Side-chain changes in a minibinder against a MazG domain protein

The site posed the problem of gripping a helix face with little side chain to hold: alanines and a glycine lay between exposed leucines, bordered by glutamates and followed by a proline-glycine loop. The target was a MazG nucleotide pyrophosphohydrolase domain-containing protein from Stappiaceae.

Target sequence: MFNIFELTQKDPKTLQERALKLAEEAGELAQAVLSVTGAPGSGYKNHSLADVREEAVDAAIVALSILAQACSSREEFDTELERFMTLKCAKWREN

Starting 92-residue minibinder: SKEEAKKIKAYNKERKKEAKKLSKLEKRVKKSKYLTDDERAILLFLISIAQALLEALKQPSWQPYAEKHFKIVRKHYKLALNVLEEAEKENQ

Co-folded model of the target and the binder:
């Protein structure tokens, strides 16, 4: 269903380019959060929780594309993602 | 090449200029009494990303991406400044 590994392969970029894209998406997410929470100058109608969801997914896709580029195969990508999600979520739950 | 050296010199001049602007804004955001704690944290987050991008430009491997760095830096600066200044207006 989610073919991020294949999409990453078809859109060749450097890790530097992807890291810069992630920095950009972090700023977009921050802007959406500022708007939704009514920060001065941010306006209520420009952004909603739907915008926050969209920006969060955009950031997640870029982060997963970085992971995919750091892997040598689809199998390694799937294995590393599952392994780290399990470890990090378990650690978070213990907090 | 002479052309590349001239470009690098121009990028360093711009990097230092933007870094000074961010440092001044950072101080204003930290001292402002018109921001909520959450707003302050988000503005400082935006500023810290911009500062990190400028710091990366000191390294030659990042310099080919300098235009993208500056674009993001300027956007974060403008966003943080706008929120701060509108907060100040709302409390006058």
């Amino acid at each position: 269903m989610f073919n991020i590994f294949e999409l990453t392969q078809k859109d060749p970029k450097t890790l530097q380019e992807r890291a810069l894209k992630l920095a950009e998406e972090a700023g977009e997410l921050a802007q959406a959060v500022l708007s939704v929470t009514g920060a001065p100058g941010s306006g209520y109608k420009n952004h909603s929780l739907a915008d926050v969801r969209e920006e969060a997914v955009d950031a997640a896709i870029v982060a997963l594309s970085i992971l995919a580029q750091a892997c040598s195969s689809r199998e390694e990508f799937d294995t590393e993602l599952e392994r780290f999600m399990t470890l990090k979520c378990a650690k978070w739950r213990e907090n | 090449s002479k052309e590349e050296a001239k470009k690098i010199k121009a990028y360093n001049k711009e990097r230092k200029k933007e870094a000074k602007k961010l440092s001044k804004l950072e101080k204003r955001v930290k001292k402002s009494k018109y921001l909520t704690d959450d707003e302050r944290a988000i503005l400082l987050f935006l500023i810290s990303i911009a500062q990190a991008l400028l710091e990366a430009l000191k390294q030659p491997s990042w310099q080919p991406y300098a235009e993208k760095h500056f674009k993001i830096v300027r956007k974060h600066y403008k966003l943080a400044l706008n929120v701060l200044e509108e907060a100040e207006k709302e409390n006058q």

All structures and outcomes were computed, and none was measured in an assay. The binder initially met the target through helices 2 and 3 and the loop between them. Below, target residues are labelled as such, and all others belong to the binder.

1. When p.Leu53Phe, p.Lys75Gln and p.Glu86Met were introduced into the starting design, predicted binding weakened. Phe53 lay against target Leu20 and Glu24, whereas leucine had met target Ala23, and Met86 stayed on the target loop. Neutral Gln75 gave up the salt bridge to target Glu28, a plausible cost that was not isolated.

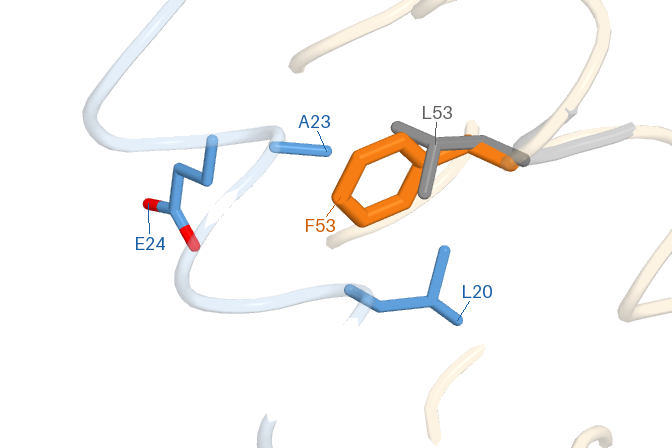
The change p.Leu53Phe is shown near target Leu20, Ala23 and Glu24, with the old binder laid onto the new pose (old side chain gray, new orange, target residues blue). Dashes in these pictures mark polar contacts in a single prediction; the discussion ignores those that don't recur across predictions.

2. With p.Leu43Lys, p.Leu53Trp and p.Lys75Asn engineered in, the binder was predicted to be a far looser partner. The original residues had met target Leu34, Ala23 and Glu28, respectively. The variant could not be placed reliably, so harm from added charge, added bulk or a lost ion pair remained conjecture.

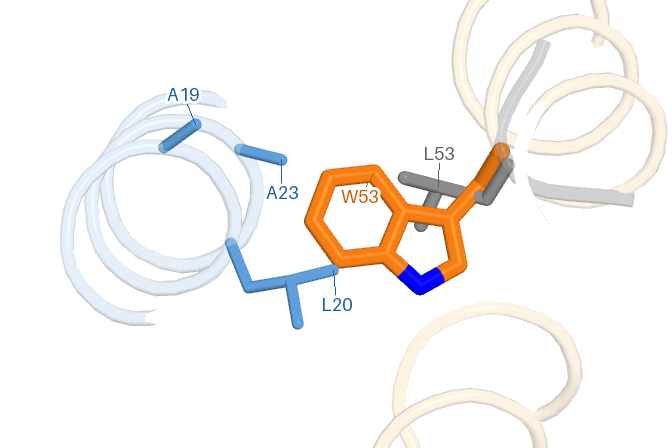
The change p.Leu53Trp is shown near target Ala19, Leu20 and Ala23, with the variant laid onto the earlier pose.

3. Relative to the running best, p.Leu53Tyr, p.His76Tyr and p.Glu90Gln made the modelled interaction much weaker. Tyr53 hydrogen-bonded to the backbone of target Leu20, and Tyr76 to target Glu28 and the backbone of target Glu24. However, Gln90 only grazed target Pro40, and helix 2 lost packing on target Ala30 and Leu34, suggesting that the larger rings unseated it.

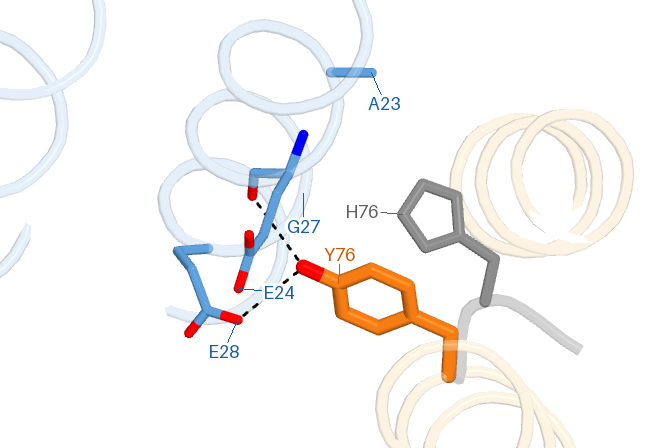
The change p.His76Tyr is shown with target Ala23, Glu24, Gly27 and Glu28.

4. The binder with p.Tyr65Trp, p.Leu79Met and p.Glu90Ala was predicted to underperform the running best by a wide margin. No dependable complex emerged. Tyr65 had hydrogen-bonded to target Thr14, Leu79 had covered target Gln31 and Leu34, and Glu90 had rested on target Pro40; disturbing any of these might have contributed.

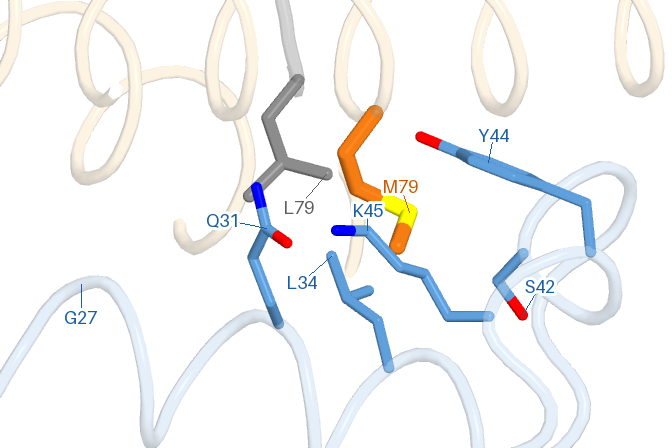
The change p.Leu79Met is shown with target Gly27, Gln31, Leu34, Ser42, Tyr44 and Lys45.

5. For p.Leu46Met, p.Ile72Ser and p.Leu79Ala, the computed result was a large loss of binding. Leu46 had sat on target Ala30, and Ile72 on target Leu20 and Glu24. The new arrangement was uncertain, but serine and alanine probably removed nonpolar surface that helix 3 needed.

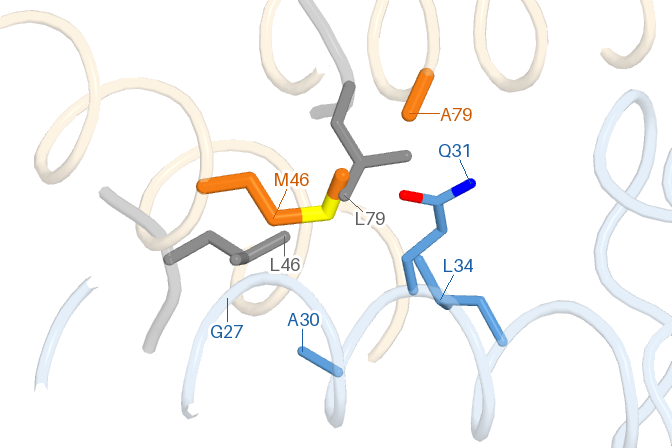
The changes p.Leu46Met and p.Leu79Ala are shown with target Gly27, Ala30, Gln31 and Leu34.

6. When p.Lys58Leu, p.Gln59Glu and p.His69Thr were introduced, predicted binding improved, and the variant became the running best. Positions 58 and 59 made no lasting target contact before or after. Thr69 only brushed target Leu20, where histidine had packed, while Leu53 gained that leucine and His76 hydrogen-bonded to the backbone of target Ala23. Phe45 left target Ala30. The smaller threonine may have let its neighbors settle, but no single change could be credited.

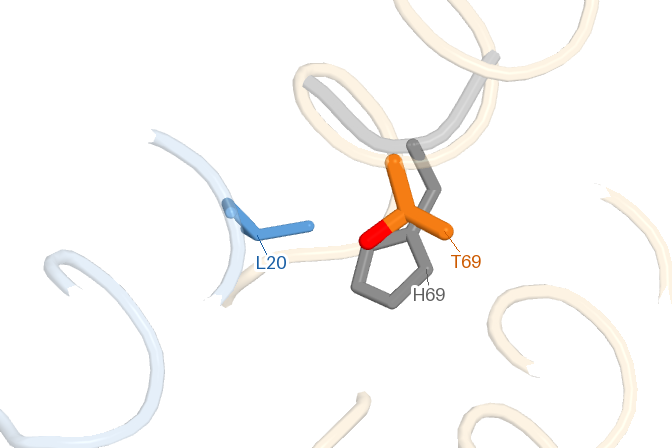
The change p.His69Thr is shown with target Leu20.

7. With p.Ile42Leu, p.Leu53Phe and p.Tyr65Lys built in, the target was expected to find the binder a much looser partner. Positions 42 and 53 kept their contacts. Tyr65 had spanned target Thr14, Gln16, Glu17 and Leu20, whereas Lys65 retained only target Glu17. A flexible chain was probably a poor substitute for the broad ring and its hydrogen bond.

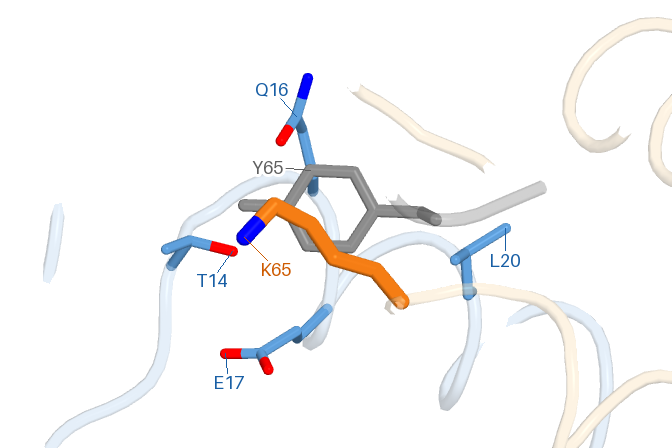
The change p.Tyr65Lys is shown with target Thr14, Gln16, Glu17 and Leu20.

8. Against the running best, p.Glu39Leu, p.Ile72Asp and p.Leu79Phe made the predicted interaction far weaker. The replaced residues had touched target Ala39, Leu20, Gln31 and Leu34, and the new contacts could not be assigned. Asp72 plausibly put an unfavorable charge beside nonpolar target Leu20 and acidic target Glu24.

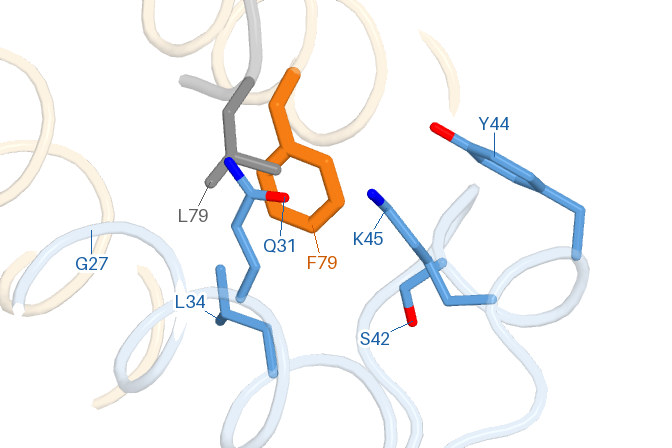
The change p.Leu79Phe is shown with target Gly27, Gln31, Leu34, Ser42, Tyr44 and Lys45.

9. The binder carrying p.Trp62Phe, p.His76Met and p.Ala87Val underperformed the running best in predicted binding. Phe62 still met target Gln16 and Leu20, and Val87 still met target Pro40. Met76 packed against target Ala23 but lacked histidine's hydrogen bond there and its contact with target Gly27. Those losses, or the smaller ring at 62, may have been responsible.

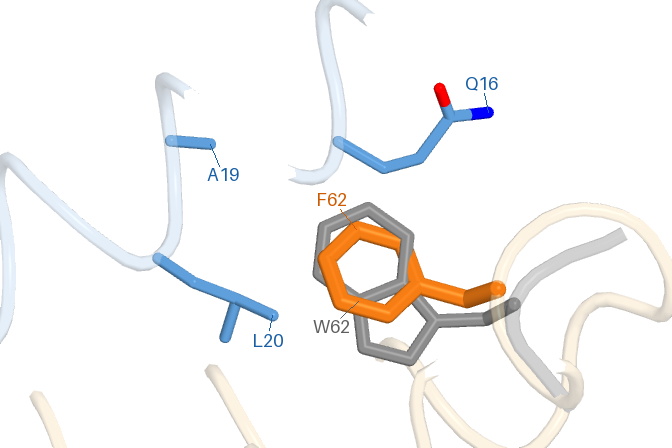
The change p.Trp62Phe is shown with target Gln16, Ala19 and Leu20.

10. For p.Glu18Tyr, p.Lys68Arg and p.Phe70Leu, the computed result was a gain in binding, and all three were carried forward. Lys68 had only skimmed target Glu17 and Leu20, whereas Arg68 lay along that leucine and formed a salt bridge with target Glu24. Ile42, Phe45 and Thr69 also gained packing, while Leu53 lost some. Arginine's reach may have helped, although positions 18 and 70, both without steady target contact, could have acted through the fold.

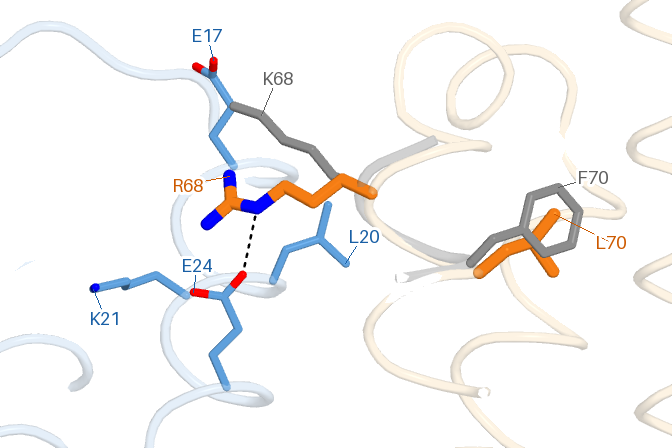
The changes p.Lys68Arg and p.Phe70Leu are shown with target Glu17, Leu20, Lys21 and Glu24.

11. When p.Leu46Asn, p.Leu53Trp and p.His76Phe were introduced, predicted binding weakened sharply. Trp53 spread over target Ala19, Leu20 and Ala23, and Phe76 stayed on target Gly27. Polar Asn46 nearly lost target Ala30, and Ile42 and Phe45 shed contacts, suggesting that the tryptophan could not compensate for looser packing elsewhere along helix 2.

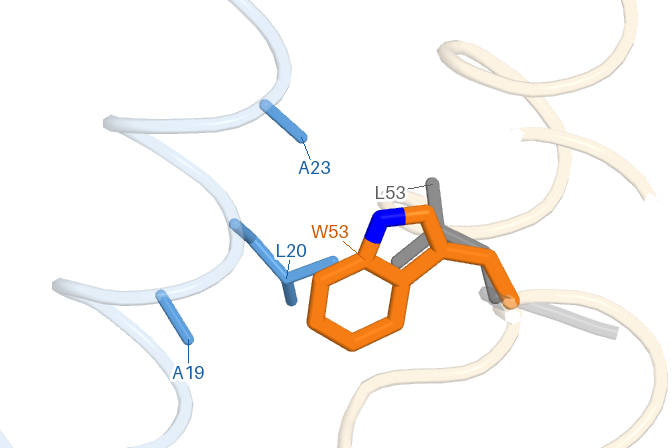
The change p.Leu53Trp is shown with target Ala19, Leu20 and Ala23.

12. With p.Leu46Phe, p.Ser61Asn and p.Glu86Arg engineered in, the binder was modelled as a far looser partner. Contacts at 61 and 86 were unaltered. Phe46 reached beyond target Ala30 to target Gly27 and Leu34, while Leu79 lost that leucine and Glu90 lost target Pro40. The ring may have crowded helix 3 away.

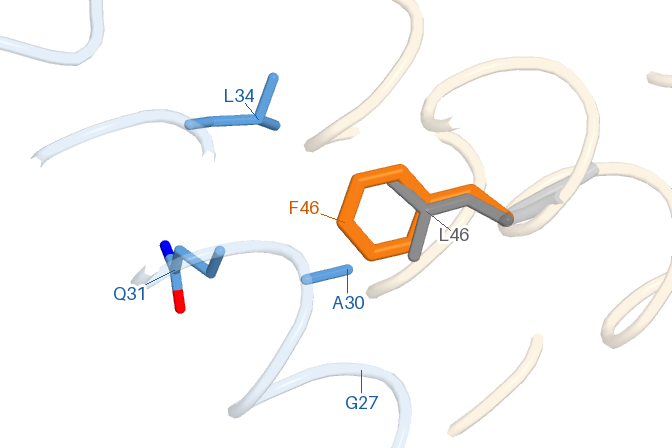
The change p.Leu46Phe is shown with target Gly27, Ala30, Gln31 and Leu34.

13. Relative to the running best, p.Glu39Leu, p.Arg68Leu and p.Val83Leu made the computed interaction much weaker. No trustworthy placement was obtained. Glu39 had rested on target Ala39 and Val83 had lightly touched the same loop, so leucines might have fitted poorly there. Leu68 could not keep the salt bridge to target Glu24, but its share in the loss was unknown.

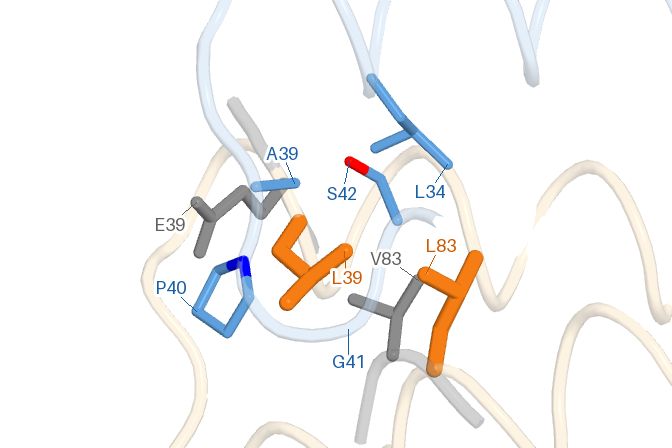
The changes p.Val83Leu and p.Glu39Leu are shown with target Leu34, Ala39, Pro40, Gly41 and Ser42.

14. The binder with p.Glu4Met, p.Asn12Asp and p.Leu81Lys matched the running best in predicted binding and was not retained. Positions 4 and 12 in helix 1 and 81 in helix 3 had no persistent target contact in either form, which probably explained their tolerance.

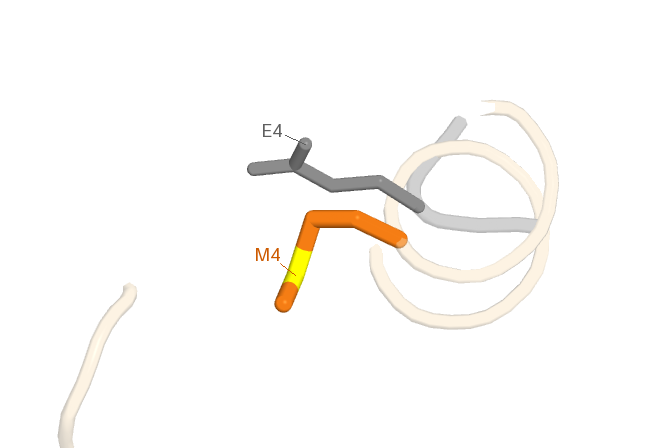
The change p.Glu4Met is shown, with no target residue close enough to draw.

15. For p.Pro60Glu, p.Arg68Asp and p.Thr69Val, computed binding was on a par with the running best, which stayed in place. Loop position 60 remained out of contact, and Val69 kept target Leu20. Asp68 lost the salt bridge to target Glu24 and most contact with target Leu20, which Leu53 regained. The bridge therefore appeared dispensable, or its loss was offset.

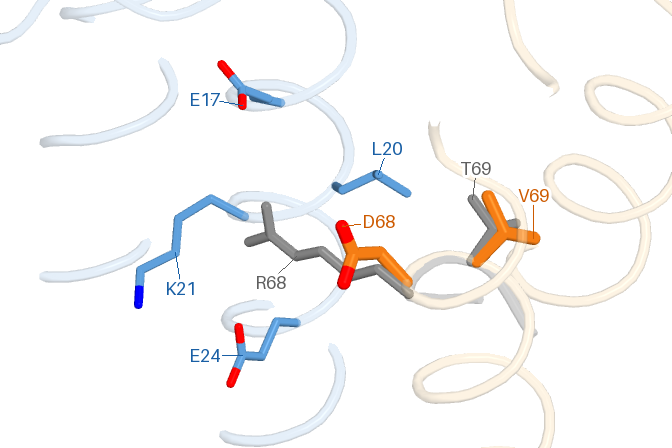
The changes p.Arg68Asp and p.Thr69Val are shown with target Glu17, Leu20, Lys21 and Glu24.

16. When p.Leu46Tyr, p.Glu86Asp and p.Ala87Thr were introduced, predicted binding fell steeply. Tyr46 added hydrogen bonds to the backbone of target Gly27 and Gln31, but His76 and Leu79 lost packing, again suggesting crowding by a ring at 46. The shorter Asp86 no longer reached target Pro40, although Thr87 did.

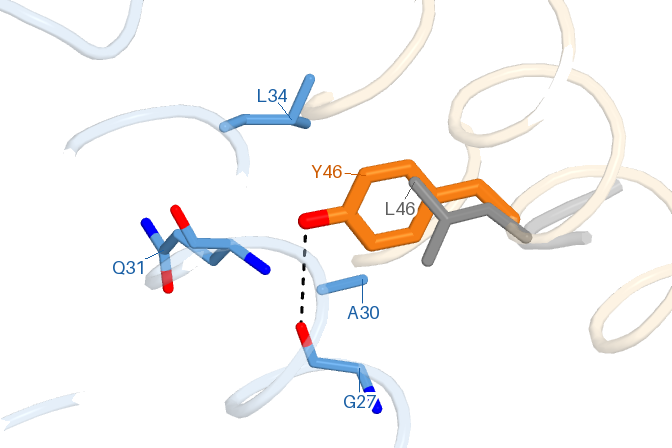
The change p.Leu46Tyr is shown with target Gly27, Ala30, Gln31 and Leu34.

17. With p.Ile42Leu, p.Leu79Met and p.Ala87Met built in, the binder was predicted to be a much looser partner. Leu42 lost target Ala30, Met79 exchanged target Leu34 for target Gly27, and Met87 scarcely met target Pro40. All three remained nonpolar, so side-chain shape seemed to matter here.

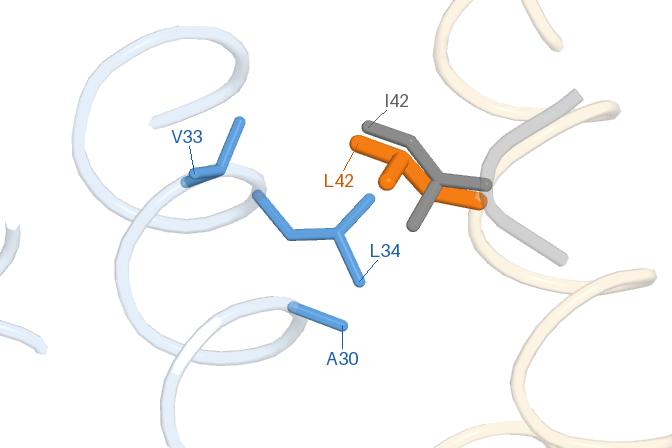
The change p.Ile42Leu is shown with target Ala30, Val33 and Leu34.

The best design overall came from step 10 and was predicted to bind far better than the start, with a confidently modelled interface. It carried p.Glu18Tyr, p.Lys58Leu, p.Gln59Glu, p.Lys68Arg, p.His69Thr and p.Phe70Leu.

Final sequence: SKEEAKKIKAYNKERKKYAKKLSKLEKRVKKSKYLTDDERAILLFLISIAQALLEALLEPSWQPYAERTLKIVRKHYKLALNVLEEAEKENQ

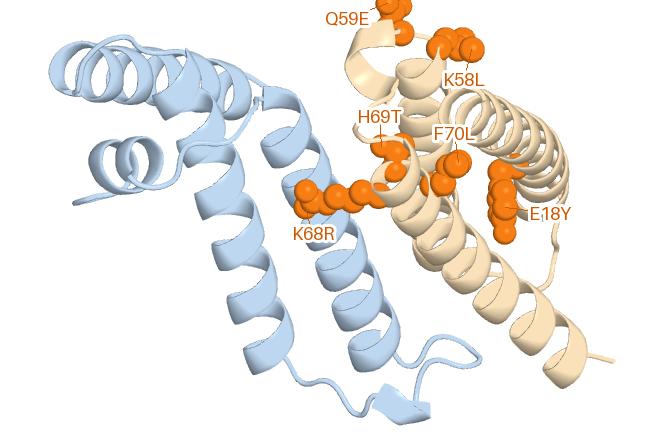
The final complex is shown with the target pale blue, the binder pale orange and side chains that differ from the start as orange spheres.

Because changes always came in groups, preferences at single positions remained inferences. The predictions favored a close nonpolar fit of Ile42, Phe45, Leu46 and Leu79 over the target helix from Ala26 to Leu34, with His76 on target Gly27. Around target Leu20 they favored aromatic Trp62 and Tyr65, aliphatic Ile72 and a small branched residue at 69. Lys75 and Arg68 complemented target Glu28 and Glu24, although positive charge at 68 appeared optional. Glu39, Asn82, Glu86, Glu90 and small Ala87 held the target loop around Pro40.

The predictions argued against aromatic rings at 46 or 53, short polar residues at 46 or 72, and replacement of Ile42, Tyr65, Lys75, His76 or Leu79. They favored preserving the existing packing over adding hydrogen bonds at its expense.